Side-chain substitutions in a minibinder against a molybdopterin synthase sulfur carrier subunit

Target, the molybdopterin synthase sulfur carrier subunit from Rhodospirillales: MMKVTVKLIAMDPFAPPGFDGNGVGAFTLADGASLEDLITQLKLPDGIGEAYMTMLNEDAVPIAGRADVPLSDGDEITVFPAIKGGR

Starting binder, 67 residues: EPPFDLEALSPRELRIYVKFLQISKPRWIRSNGATPADFLDMITSPDPDEDRFQRDFRAFLAEELAQ

Structure prediction before any mutation:
Amino acid sequence: MMKVTVKLIAMDPFAPPGFDGNGVGAFTLADGASLEDLITQLKLPDGIGEAYMTMLNEDAVPIAGRADVPLSDGDEITVFPAIKGGR
Amino acid sequence: EPPFDLEALSPRELRIYVKFLQISKPRWIRSNGATPADFLDMITSPDPDEDRFQRDFRAFLAEELAQ
């Protein structure tokens, strides 16, 4: 088992269970779990996973690559909105 | 004029973007009574306030990088 920290940015109205008032939560995962496994476990509202980006430690991880990114004990994951206006 | 491509930002620039979000707290996210569908529409739709948001971010980013 491993533990990771998740930080939700600018998602106050829709924070799922497991996060404190600052948007920070600690989660336990099976060894070998991927970033996609974590995101699924968070139970974000439908569609939000495509509207939000993730950062693993200091590296952005695209949605298509989440399943290929294994997590390690002590990782920090930041979930934040990708503003898509201005095309 | 050009849209901001968040996936093209360097790791440092992306951290500055996250800092900007924490400071500015985009106004549409603070709307009372919004549903998740309403919220998703607000962050994916063109909006004059979103254009101002992006201009403010560009200014903030330039200031942070100049330090």
């Amino acid at each position: 088992m491993m533990k990771v920290t998740v930080k939700l940015i600018a998602m106050d109205p829709f924070a799922p269970p497991g996060f404190d008032g600052n948007g920070v939560g600690a989660f336990t995962l099976a060894d070998g779990a991927s970033l996609e496994d974590l995101i699924t476990q968070l139970k974000l509202p439908d569609g939000i996973g495509e509207a939000y980006m993730t950062m693993l430690n200091e590296d952005a991880v695209p949605i298509a690559g989440r399943a290929d990114v294994p997590l390690s004990d002590g990782d920090e994951i930041t979930v934040f909105p990708a503003i898509k206006g201005g095309r | 004029e050009p849209p901001f491509d968040l996936e093209a930002l360097s790791p440092r620039e992306l951290r500055i973007y996250v800092k900007f979000l924490q400071i500015s707290k985009p106004r549409w996210i603070r709307s009372n009574g919004a549903t998740p569908a309403d919220f998703l529409d607000m962050i994916t739709s063109p909006d004059p306030d979103e254009d101002r948001f992006q201009r403010d971010f560009r200014a903030f980013l330039a200031e942070e990088l100049a330090q």

The site centres on the target's hydrophobic strand residues I9, M53, F80 and P81. Around them lie a loop spanning A10 to F14, an acidic loop at E58 and D59, and the tail around I83. The binder's first helix covers the strands, its second lies against target F14 and I48, and its N-terminal loop follows the tail. All structures and changes in binding described here are computed, not measured.

If Y17→I + P36→W is made, the binder is predicted to bind worse, so the start remains the running best. Binder Y17 originally rests on target F80 and hydrogen-bonds to the backbone of P81 and I83, while binder P36 meets target F14 and P45. The variant cannot be placed reliably, and either the missing hydroxyl or the added bulk could be responsible.

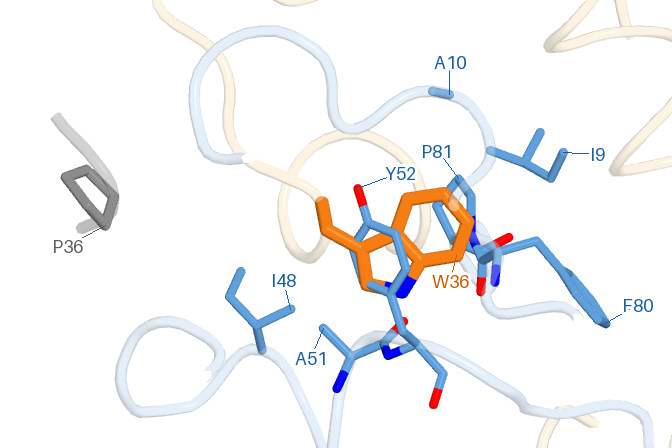
P36→W overlaid on the earlier pose near target I48, A51 and Y52, with the old side chain gray, the new one orange and target residues blue. These views use one predicted model apiece and draw its polar contacts as dashes; some don't hold up in repeat predictions, and the text doesn't count them.

Incorporating L21→F + I29→K is expected to reduce affinity. Binder L21 sits against target I9, F80 and P81, and binder I29 against target A10. The new binding geometry is uncertain, but a rigid ring and a charge may suit these nonpolar surfaces less well.

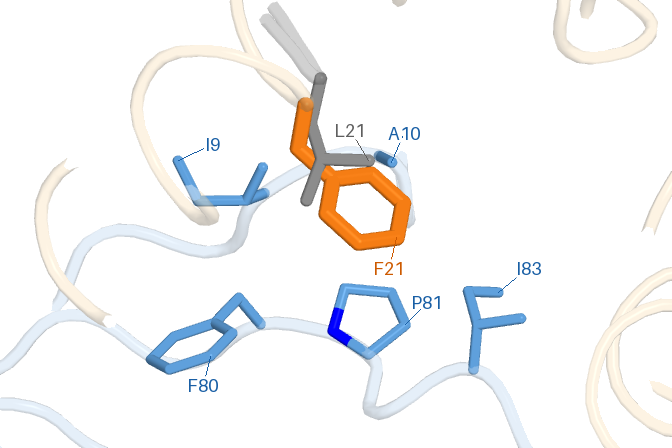
L21→F beside target I9, F80 and P81.

For F4→V + P11→S, we'd expect stronger binding than the running best's, and both substitutions are carried forward. Binder P11 only grazes target E58, whereas S11 contacts target D59 and hydrogen-bonds to the backbone of A60. Position 4 has no persistent contact before or after, making serine the likelier contributor.

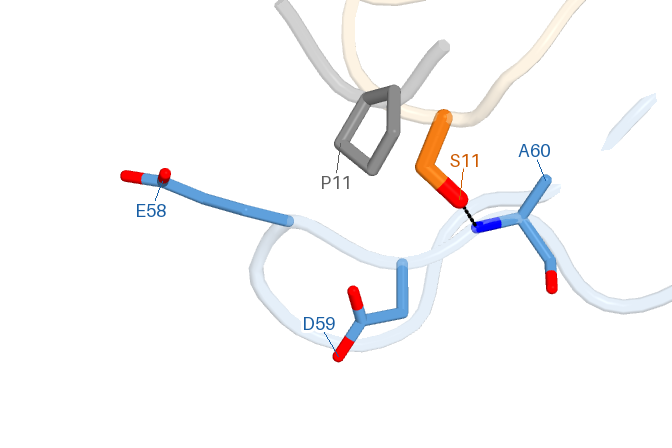
P11→S beside target E58, D59 and A60.

With L21→H + D51→Q, the modelled design is a far looser binder than the running best and has no dependable pose. Binder D51 makes no lasting target contact, so suspicion falls on placing polar histidine where leucine covers target I9 and P81.

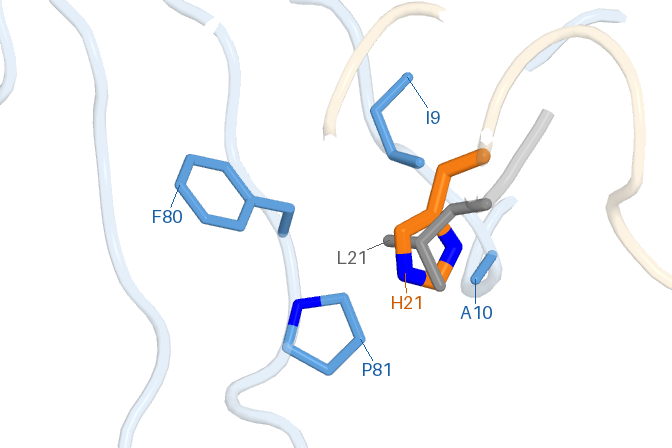
L21→H beside target I9, A10 and P81.

If Y17→W + L21→W is made, predicted binding is far worse. These binder positions lie a helical turn apart, over target I9, F80 and P81. No reliable arrangement emerges, but paired indoles plausibly overcrowd this surface, and the tyrosine hydroxyl is lost.

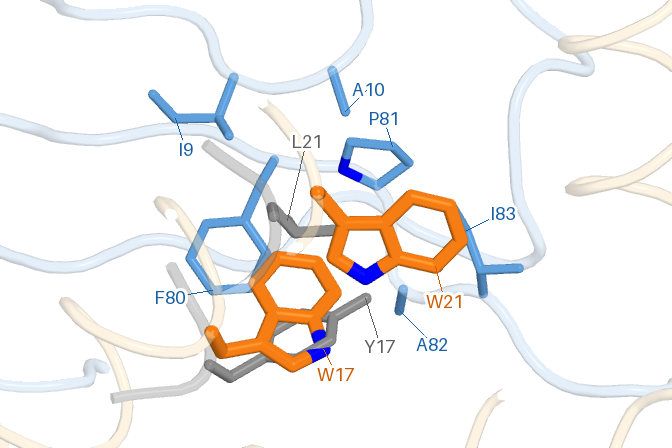
Y17→W + L21→W near target I9, F80, P81 and I83.

Incorporating S11→M + A37→Q lowers predicted affinity. Methionine touches target D59 and A60 but cannot reproduce serine's hydrogen bond, and glutamine gives up alanine's contact with target P13. Both positions may prefer small side chains that fit close to the target's loops.

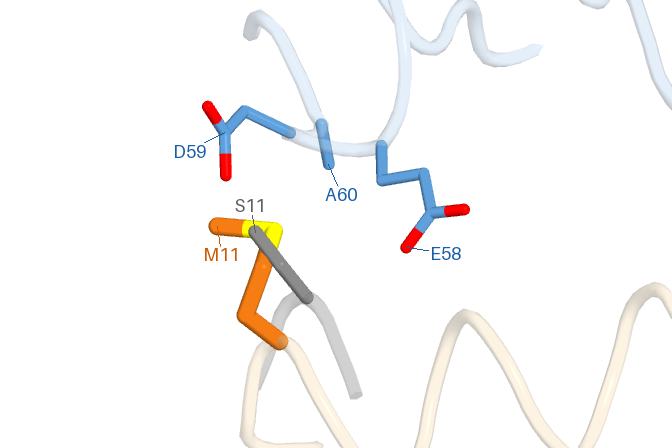
S11→M beside target E58, D59 and A60.

For P3→L + Y17→I, we'd expect much weaker binding than the running best's. Binder P3 lies along target G85 and G86, and binder Y17 bonds to the backbone of target P81. The variant's placement is unresolved, though short, branched isoleucine seems a poor substitute for tyrosine's ring and hydroxyl.

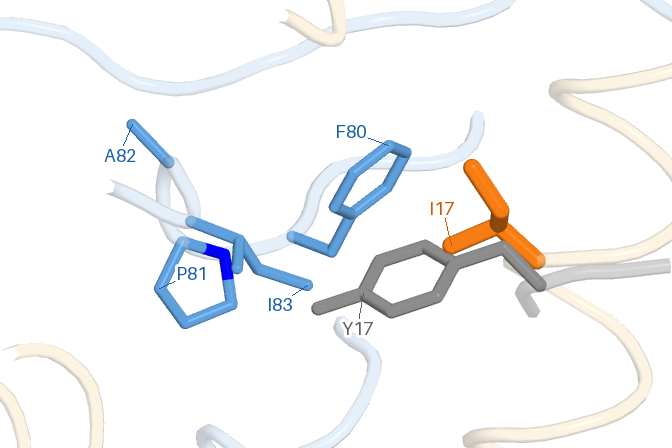
Y17→I beside target F80, P81 and I83.

The design carrying L21→E + I43→V is computed to be a far looser binder, with no well-defined pose. Both original residues touch target P81. Valine is a conservative change, whereas glutamate would bury a charge against target I9 and P81, probably the greater cost.

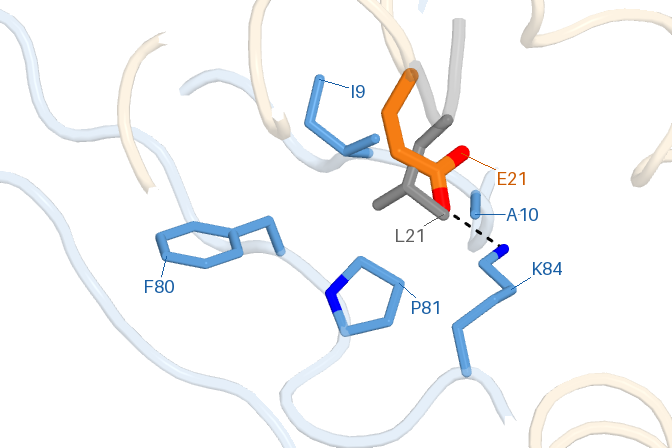
L21→E beside target I9, F80 and P81.

If L6→F + L21→F is made, the binder is expected to bind worse. Binder F6 keeps leucine's contacts with target M53, A82 and I83, and binder F21 additionally reaches target A10 and I83. However, the second helix loses contacts with target D12 and P13, suggesting that extra bulk disturbs the fit elsewhere.

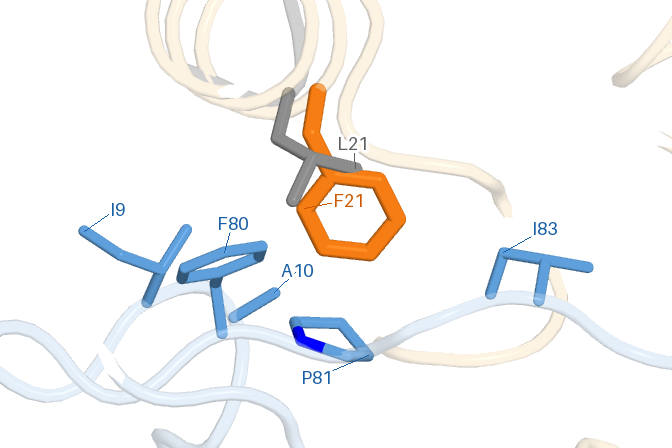
L21→F beside target I9, A10, P81 and I83.

Incorporating L6→T + D47→S boosts predicted affinity, and this design becomes the running best. Binder T6 gives up target A82 but retains M53 and I83, and both its backbone and its side chain hydrogen-bond to the I83 backbone. This pairing with the tail probably explains the gain, since binder position 47 has no stable target contact in either form.

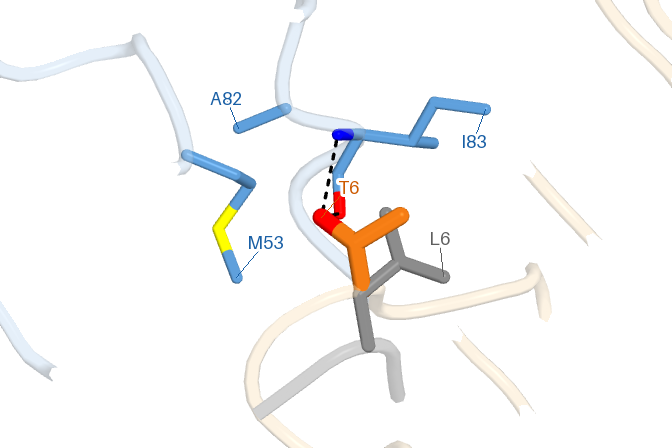
L6→T beside target M53, A82 and I83.

For A37→F + F39→M, we'd expect far weaker binding than the running best's. Binder residue 37 leaves target P13 and only brushes G47, while residue 39 moves from target A10 to F14. The binder shifts, and its K25 loses a salt bridge to target D12. A ring replacing the small alanine may force this movement, although the substitutions are not separated.

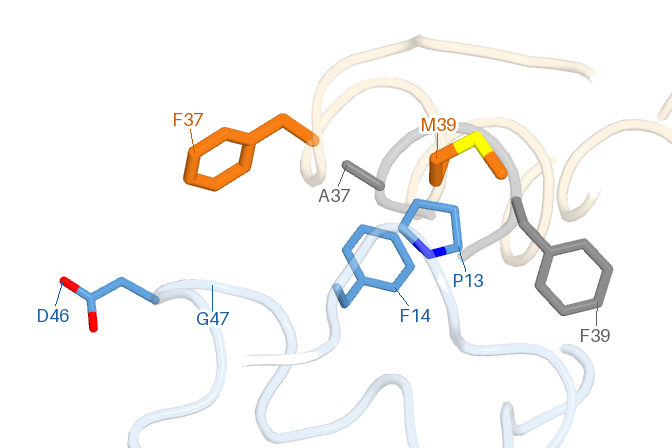
A37→F + F39→M near target P13, F14 and G47, with the old binder overlaid on the new pose.

With E7→Q + L40→F, the design is predicted to bind about as tightly as the running best, and it is not retained. Glutamine forfeits a salt bridge to target K84, while phenylalanine trades target P13 for M11 and I48, keeping F14 and P81. A loss and a gain may cancel, or both may be minor.

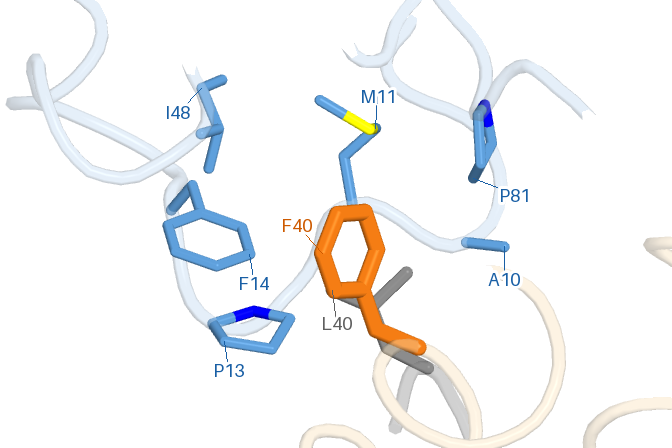
L40→F among target M11, F14, I48 and P81.

If E7→K + F53→L is made, modelled binding is far worse. Lysine replaces the salt bridge to target K84 with a potentially repulsive charge, and leucine scarcely reaches target I83, which phenylalanine contacts. Binder P36 also loses target D12 and P13. Any of these changes could contribute.

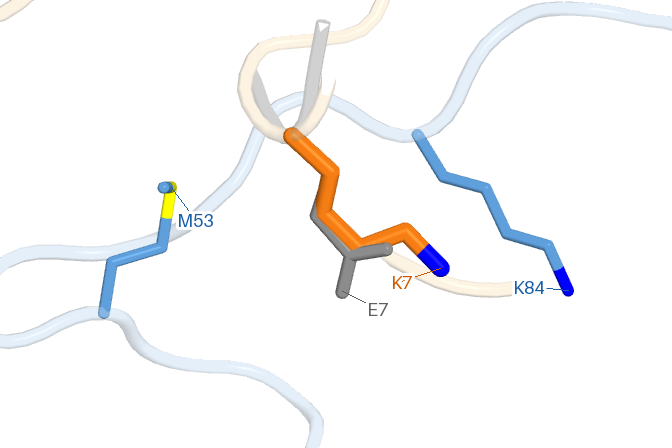
E7→K near target M53 and K84.

Incorporating T6→L + Y17→L is predicted to reduce affinity sharply. The leucines preserve nonpolar contact with target M53, F80 and I83, but these positions no longer hydrogen-bond to the backbone of target I83 and P81. Hydrophobic contact alone appears insufficient along this stretch.

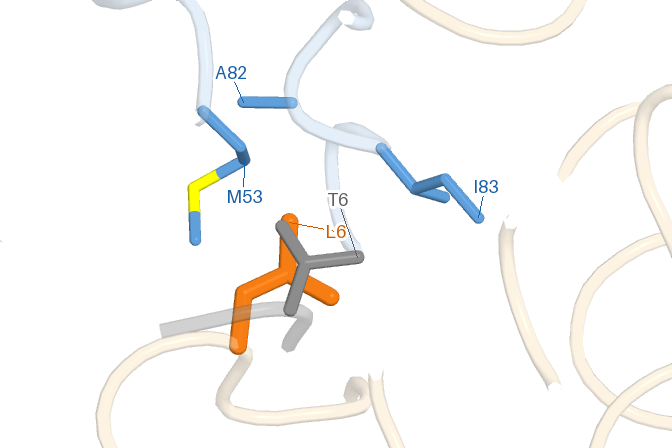
T6→L beside target M53, A82 and I83.

For L40→W + I43→V, we'd expect far stronger binding than the running best's, and both are carried forward. Tryptophan keeps target F14 and P81, releases P13, and extends to M11, I48 and A51. Binder V43 still touches target P81, and binder T44 gains target A51. The broad indole probably fills this hydrophobic patch better than leucine, with valine perhaps making room.

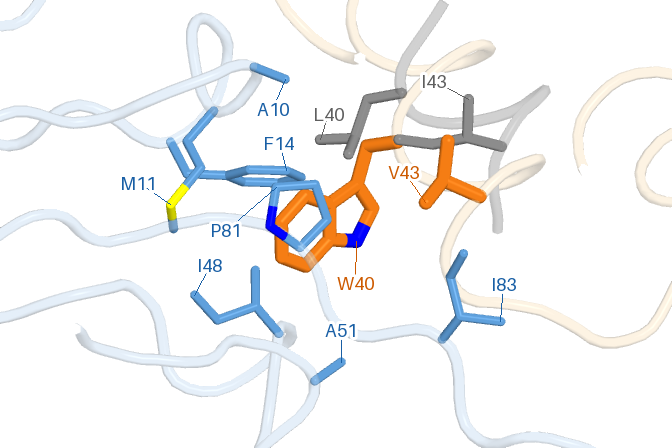
L40→W + I43→V among target M11, F14, I48, A51 and P81.

The design carrying V18→I + W40→L is a much looser binder by prediction. Isoleucine adds target M55, but leucine gives up target M11, I48 and A51 while regaining P13. Because binder V43 remains, the result supports tryptophan as the source of the preceding gain, though a penalty from isoleucine cannot be excluded.

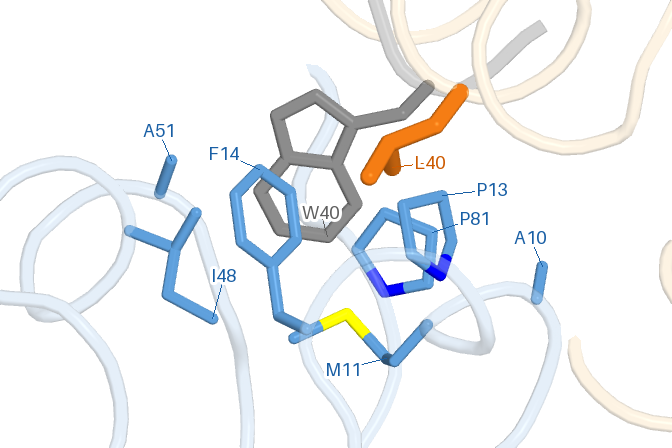
W40→L among target M11, P13, F14, I48 and A51.

If P3→T + Y17→M is made, the binder is expected to bind far worse. Threonine loses proline's contact with target G85, and methionine stays against target F80 and I83 without bonding to P81. Binder V4 and T6 also lose their backbone pairing with the target's tail, suggesting that one or both original residues help align these segments.

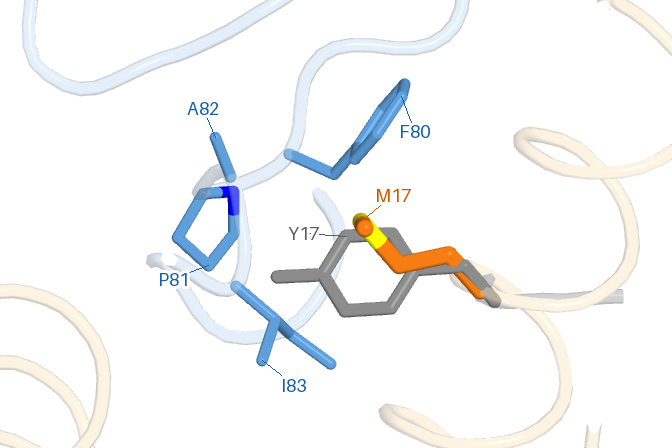
Y17→M beside target F80, P81 and I83.

The best design overall carries F4→V + L6→T + P11→S + L40→W + I43→V + D47→S and is predicted to bind far better than the start. Its sequence is: EPPVDTEALSSRELRIYVKFLQISKPRWIRSNGATPADFWDMVTSPSPDEDRFQRDFRAFLAEELAQ

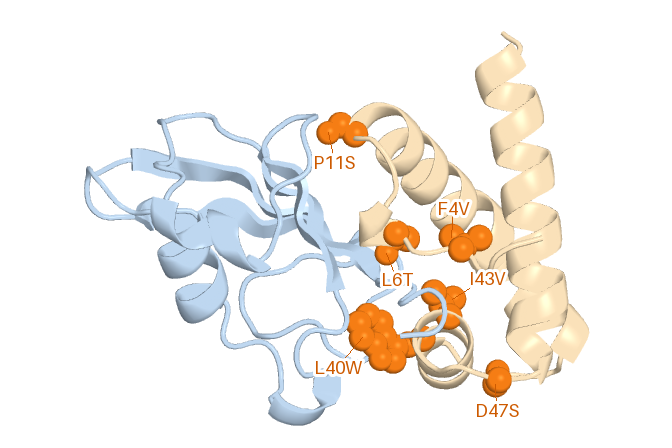
The final complex, with the target pale blue, the binder pale orange and side chains that differ from the start as orange spheres.

The predictions favor a binder that combines fitted hydrophobic contacts with hydrogen bonds to the target's backbone, although paired substitutions leave each residue's role an inference. Binder position 40 favors tryptophan, spanning target M11, F14, I48, A51 and P81, while position 21 favors the smaller leucine over target I9 and P81. Hydroxyl-bearing residues suit the backbone sites: binder Y17 at target P81, binder T6 at target I83, and binder S11 at target A60. At the rim, the final model has binder R15 and K25 forming salt bridges with target E58 and D12, though neither is varied. The predictions disfavor replacing binder Y17, placing aromatic or polar residues at 21, enlarging 11 or 37, and possibly putting a positive charge at 7, near target K84.